Minibinder design against DNA polymerase III subunit chi

The target was DNA polymerase III subunit chi from Malikia.

Target sequence: MSLQPEVAFHFNVPDPLRYLLRLLRKVRQAGMSALVCVPPDLAHELDQALWTFAPEDFMAHARWDADDAVRAHSPILIADQAVAWPGAEVLVNVLPLPELPPAYAGYRKVVEIVGLDQPGRDAARLRWRAYTAQGHGIKRHDAAAAA

Starting binder: MKKKKIEKEIKEIIEEEEKIAEELIEYFLNAKLRQLRRYEKKFEKSEGNSPEIEKKLKKITEIFEKNLLKFLSWLRDIFKDLIKEKIKKIKKKN

Predicted starting complex, target first:
């Protein structure tokens, strides 16, 4: 059997931006790096918010298409499309695509964030089935239940 | 001449570094200074008569100073690597 990432789905997320900020803070507090794949408008909001969200934490980050030196020193990379970053330990996916993220098996953890909109939920359902078909055990986190 | 060629390449490296720094500084400072200036305006409107606003302003300023030092250290590390890579490329060409 091949090595497999831990796969988790966080569903019923009403505010993806705020959820991502808290999640990424925890990833950084654990000393891990992350690639975050999100729609373009959310990418812009996340980029701005990471500097101010947790003022006591320095949340260094950059866009995935920044210069190599910037990326090498940026433990959080933000992408507005489906890309892979082999230097990241955690993949956080918010893109509402039916296909599995590229090179997802190379990450230590894959975190799928699913909002309330039906198209995103439908696409996530397809990704869930694909992970299961690849033999992954999937952890479920109901964001509404944690409220 | 080889000397003038190297000087031109060094100038191009410095210009690239300045552009990268400008972009990173703009993103970081715009977010942080906007937050700080909101509290400064609140304190000015109170004419210094709000101890709670004053306390929050002092705390936010202190946190900003710590974050600025971390930001500068982050920039330093980026530029050290960027300079090393570009110097290696100049040496290989010459």
């Amino acid at each position: 059997m091949s090595l497999q990432p831990e796969v988790a789905f966080h569903f019923n997320v009403p505010d993806p931006l705020r959820y991502l900020l808290r999640l990424l803070r925890k990833v950084r507090q654990a000393g891990m790096s992350a690639l975050v794949c999100v729609p373009p408008d959310l990418a812009h909001e996340l980029d701005q918010a990471l500097w101010t969200f947790a003022p006591e934490d320095f949340m260094a980050h950059a866009r995935w298409d920044a210069d190599d030196a910037v990326r090498a020193h940026s433990p959080i990379l933000i992408a507005d499309q489906a890309v892979a970053w082999p230097g990241a330990e955690v993949l956080v996916n918010v893109l509402p695509l039916p296909e599995l993220p590229p090179a997802y098996a190379g990450y230590r953890k894959v975190v799928e964030i699913v909002g309330l909109d039906q198209p995103g939920r439908d696409a996530a359902r397809l990704r869930w089935r694909a992970y299961t078909a690849q033999g992954h055990g999937i952890k479920r986190h109901d964001a509404a239940a944690a409220a | 001449m080889k000397k003038k060629k190297i000087e031109k390449e060094i100038k191009e490296i410095i210009e690239e570094e300045e552009k990268i720094a400008e972009e990173l500084i703009e993103y970081f400072l715009n977010a942080k200074l906007r937050q700080l200036r909101r509290y400064e305006k609140k304190f000015e409107k109170s004419e210094g008569n709000s101890p709670e606003i004053e306390k929050k302003l002092k705390k936010i300023t202190e946190i900003f100073e710590k974050n600025l030092l971390k930001f500068l250290s982050w920039l330093r590390d980026i530029f050290k690597d960027l300079i090393k890579e570009k110097i290696k490329k100049i040496k290989k060409k010459n």

All structures and binding effects here were computed rather than measured, and may be mistaken.

Y27V+N67L+W74L was predicted to bind far worse than the starting design, the initial template, and could not be placed reliably on the target. Binder W74, on helix 2, had lain against target W51, F58 and A60 and hydrogen bonded to the H73 backbone, while binder N67 had bonded to the backbone of target P55. Leucine side chains can make neither bond, which may have mattered more than the loss of binder Y27, which only grazed target W51.

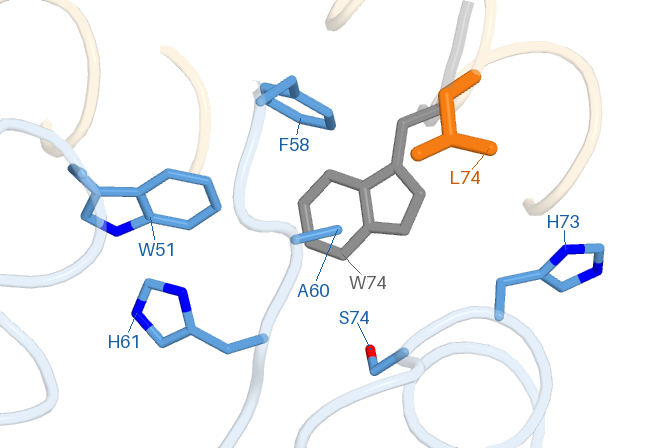
W74L overlaid on the template's pose near target W51, F58, A60 and H73, with the old side chain gray, the new one orange and the target blue. Each close-up shows one of several predicted models, with close polar atoms joined by dashes; the text counts only contacts that most of the models share.

Predicted binding was essentially unchanged by L24E+Y27Q+K70S, and the template was retained. Binder L24 had touched target V70 and binder K70 had touched target F58, but none of the new residues kept a steady contact. Binder N67 also lost its bond to target P55, while binder F71 gained contact with target W51. Either that gain compensated or the lost contacts contributed little.

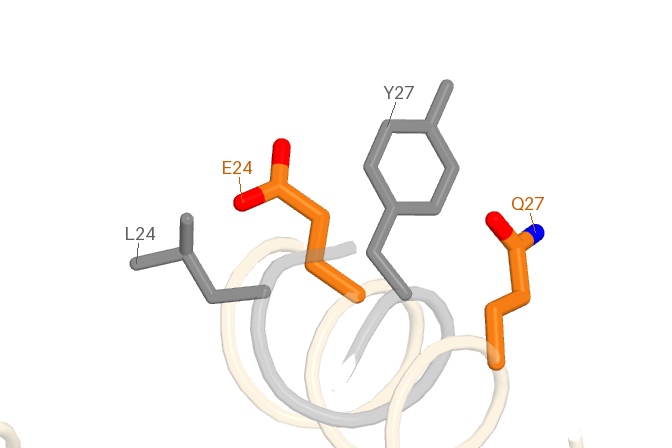
Y27Q and L24E, with the old binder overlaid on the new pose and no target residue near enough to draw.

K32Q+K70Q+I78P scored far below the template and gave no dependable model of the complex. Binder K32 had bonded to the backbone of target W51, and binder I78 had rested on target A69, V70 and H73. Proline lacks a backbone NH and may have distorted helix 2 as well as giving up that packing, although its effect was not isolated.

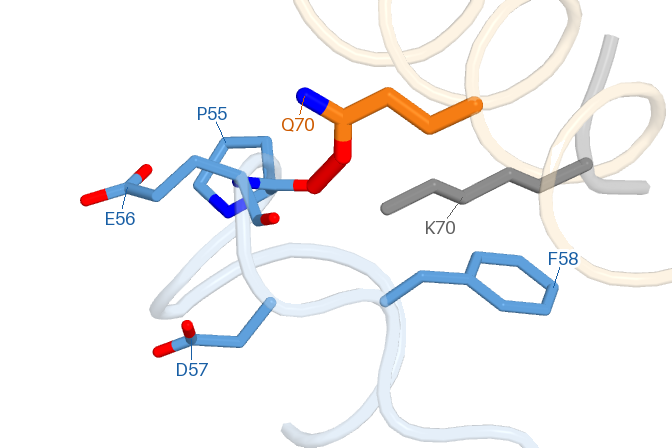
K70Q beside target P55, E56, D57 and F58.

For Q35T+F71I+W74N the predicted effect was strongly negative, with no well-defined binding mode. Binder Q35 had touched target T52, and the rings of binder F71 and W74 had both met target F58. Replacing them with isoleucine and a small polar asparagine probably left the target's aromatic patch poorly covered.

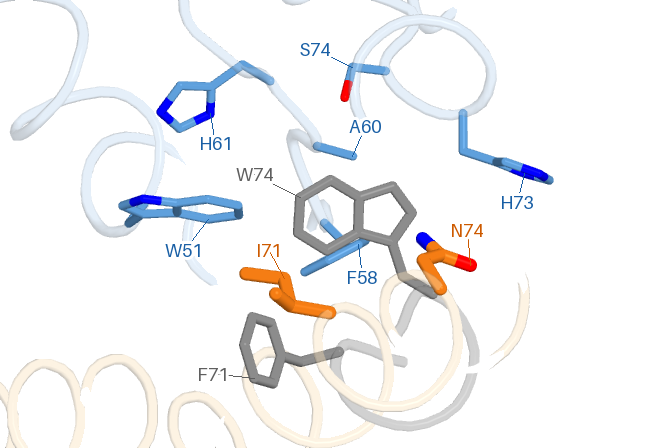
W74N and F71I overlaid on the template's pose near target W51, F58, A60 and H73.

Y27W+F71Y+I78F was predicted to bind much worse, and its position on the target was uncertain. All three substitutions added bulk, at binder positions facing target W51, F58 and the A69, V70 and H73 patch, respectively. Crowding was a plausible cause, as was burial of the new tyrosine hydroxyl, but there was no reliable structure to check.

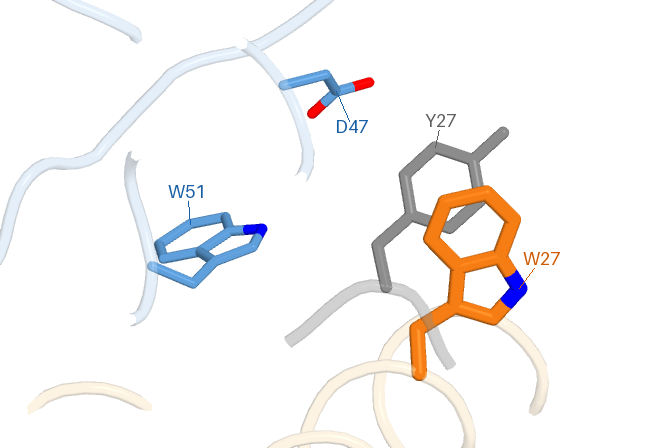
Y27W overlaid on the template's pose beside target D47 and W51.

With Y27S+A31P+K70Q, predicted binding was improved, and this variant became the template. On helix 1, binder S27 hydrogen bonded to target W51 through both its backbone and its side chain, where tyrosine had made only glancing contact. Binder P31 kept alanine's contact with W51 and also reached target Q48, and binder Q70 lay on target F58 as lysine had. Compact residues at 27 and 31 may have let the tryptophan settle against the helix, though the credit could not be divided. K70Q had also appeared in a much poorer variant, which pointed to its partners there as the trouble.

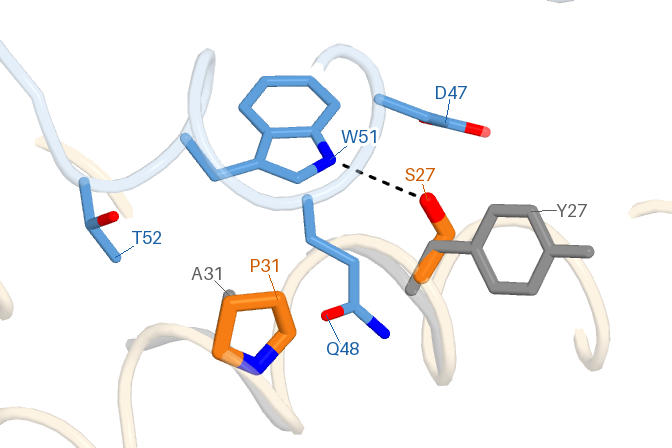
Y27S and A31P with target D47, Q48, W51 and T52.

F28L+K32T+F71M scored far below the new template and yielded no trustworthy complex. Binder F28 had contacted target W51 and F58, and binder F71 had contacted F58, so two rings were removed from the same aromatic patch. Threonine was also probably too short to reach the target W51 backbone as binder K32 had.

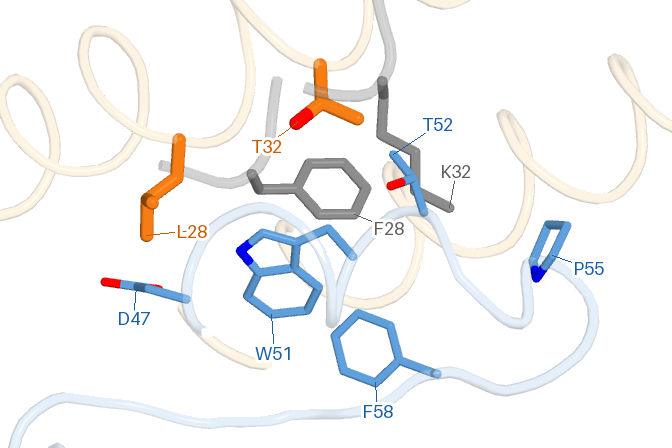
K32T and F28L overlaid on the template's pose near target W51, T52, P55 and F58.

The predicted effect of Q70Y+W74Y was also strongly negative, and the binder found no settled position. Tyrosine kept position 74 aromatic, but its smaller ring and differently placed donor may not have reproduced tryptophan's packing and its bond to the target H73 backbone. The added bulk at binder position 70, next to target F58, could have contributed too.

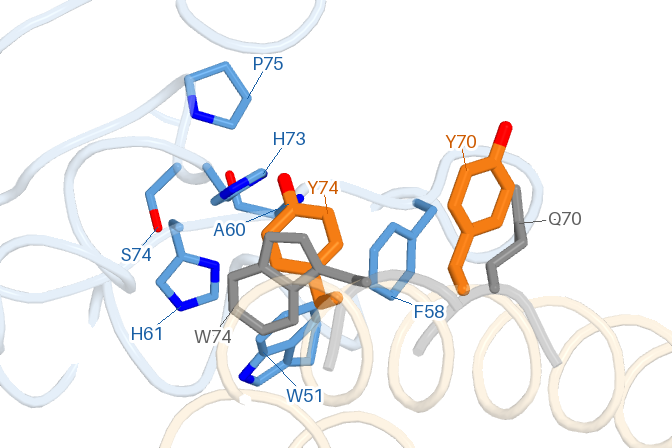
W74Y and Q70Y overlaid on the template's pose near target W51, F58, A60 and H73.

P31Y+L82I was predicted to bind worse. Binder Y31 still touched target Q48 and W51 and added a hydrogen bond to Q48, while binder I82 kept leucine's contact with target A69. Elsewhere, binder D77 gained contact with target H73, but binder R34 lost its bond to Q48 and binder K32 its packing on W51. The large ring may have displaced its neighbors, trading existing interactions for its own.

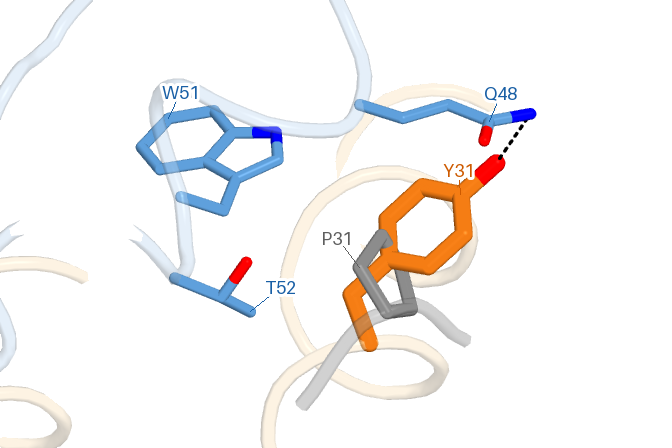
P31Y with target Q48, W51 and T52.

Predicted binding was sharply reduced by I20L+S27P+L82F, and the binder shifted on the target. Binder residue 20 moved from target D67 to H73, residue 27 exchanged its bonds to target W51 for contact with V70, and residue 82 left target A69. Binder F28 now met target A60, H61 and V70, while binder L24 lost V70 and binder P31 lost Q48. Proline lacks serine's hydroxyl and may have bent helix 1, which could have prompted the shift.

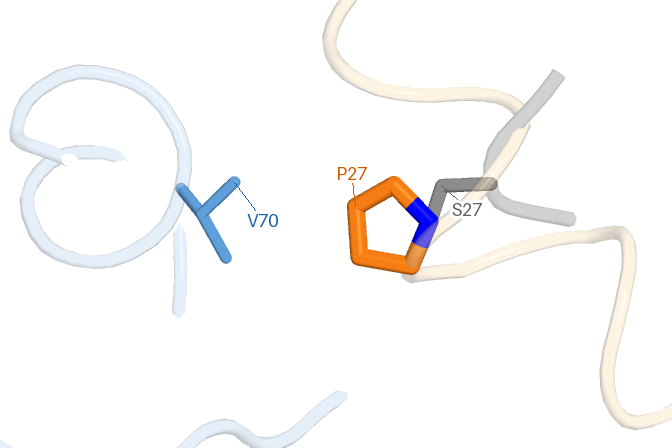
S27P near target V70, with the old binder overlaid on the new pose.

K32F+F71V+D77E scored far below the template, without a credible bound arrangement. Phenylalanine could not replace the bond from binder K32 to the target W51 backbone, and valine offered target F58 much less surface than binder F71 had. Binder D77 had only brushed target H73, making its conservative substitution the least likely cause.

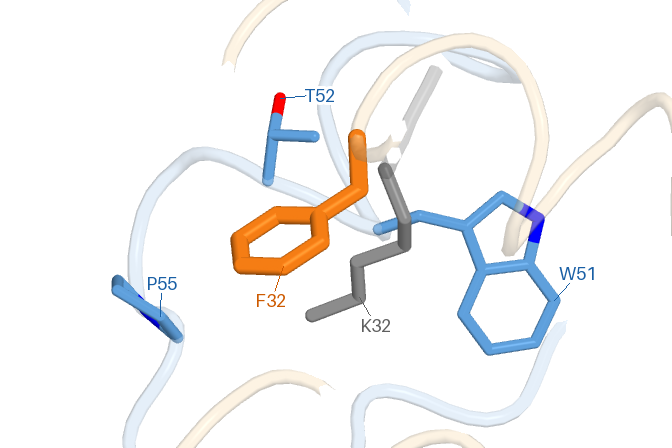
K32F overlaid on the template's pose beside target W51, T52 and P55.

For K32H+E40L+E85R the predicted effect was positive, and all three substitutions entered the template. Binder H32 preserved the backbone bond and packing at target W51 and extended to T52, consistent with a ring that can also donate a hydrogen bond. Binder R85 lay against target D68 and A69, where glutamate had made no steady contact; a positive charge probably suited this acidic stretch, though no salt bridge was seen. Binder N67 also gained a bond to the W51 backbone, and binder D81 gained contact with A69. Position 40 had no steady target contact before or after, so any contribution from it was unexplained.

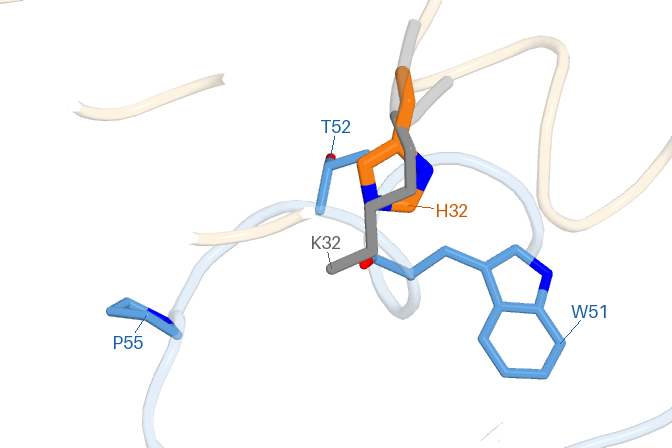
K32H with target W51, T52 and P55.

N67G+Q70V+R85M was predicted to bind worse than this template. Glycine gave up the bond from binder N67 to the target W51 backbone and hardly reached F58, although binder V70 still touched that ring. Binder M85 kept target A69 but lost D68, and binder D81 lost A69. The missing polar side chains could account for the decline, as could the poorer helix propensity of glycine and valine.

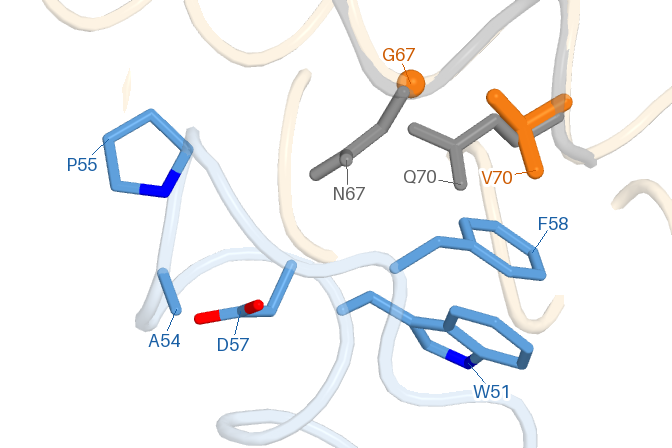
N67G and Q70V near target W51, P55, D57 and F58.

I63M+N67Q scored above the template and replaced it. Binder M63 reached target E56 in addition to P55. Binder Q67 stayed against target F58 and exchanged asparagine's bond to the W51 backbone for bonds to the backbones of P55 and D57, while binder P31 regained contact with W51. Glutamine's extra methylene and methionine's flexible reach appeared to suit this target loop, although neither was tested alone.

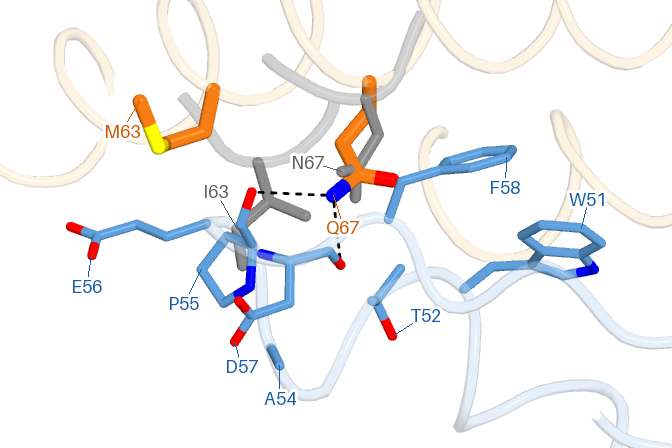
N67Q and I63M with target W51, P55, E56, D57 and F58.

With Q70I+F71I, predicted binding was greatly reduced. Both isoleucines still touched target F58, but binder S27 lost its side-chain bond to target W51, binder P31 its packing on W51, and binder Q67 its bond to the D57 backbone. These branched side chains seemingly kept the local contact without supporting the surrounding fit.

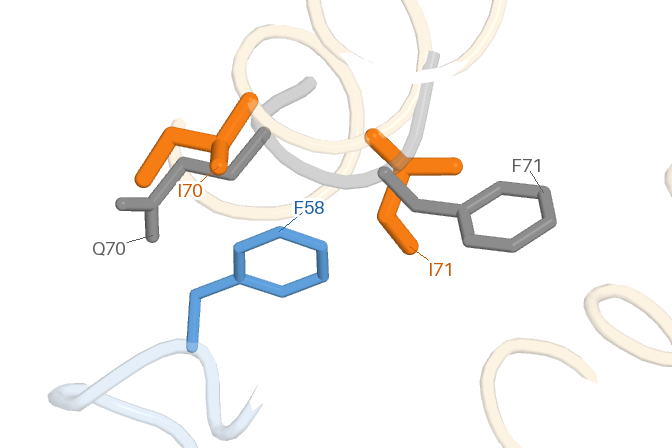
Q70I and F71I beside target F58.

The best design overall was therefore the I63M+N67Q variant, carrying Y27S+A31P+K32H+E40L+I63M+N67Q+K70Q+E85R relative to the start. It was predicted to bind far better than the starting design, with a confidently modelled interface.

Final binder: MKKKKIEKEIKEIIEEEEKIAEELIESFLNPHLRQLRRYLKKFEKSEGNSPEIEKKLKKITEMFEKQLLQFLSWLRDIFKDLIKRKIKKIKKKN

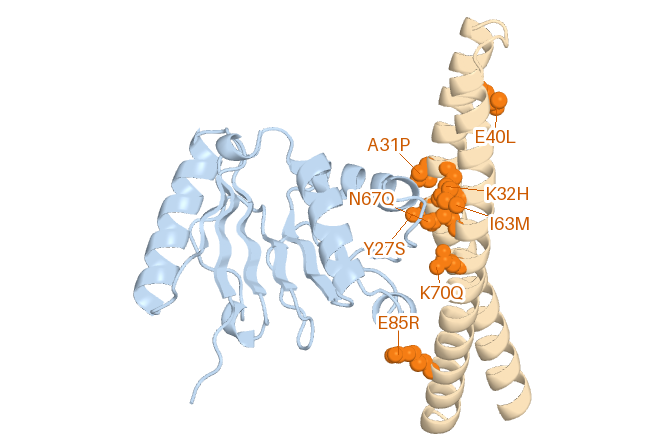
The whole final complex, with the target pale blue, the binder pale orange and side chains that differ from the start as orange spheres.

The predictions favored an aromatic core of binder F28, F71 and W74 over target W51 and F58, with binder I78 on target A69, V70 and H73. Every variant that replaced one of these four scored far below its template, even with another aromatic residue, although each also carried other substitutions.

Around that core, the predictions favored compact S27 and P31 and a hydrogen-bonding H32 against target W51. The target's P55 to F58 loop was best matched by a flexible M63 and a long polar Q67 that reached its backbone, with Q70 alongside F58. Farther along binder helix 2, D81 bonded to target H73, L82 covered A69 and R85 lay beside the acidic D68. The models argued against bulky rings at binder positions 27 and 31, side chains unable to hydrogen bond at 32 and 67, and proline at 27 or 78, even though proline was accommodated at 31.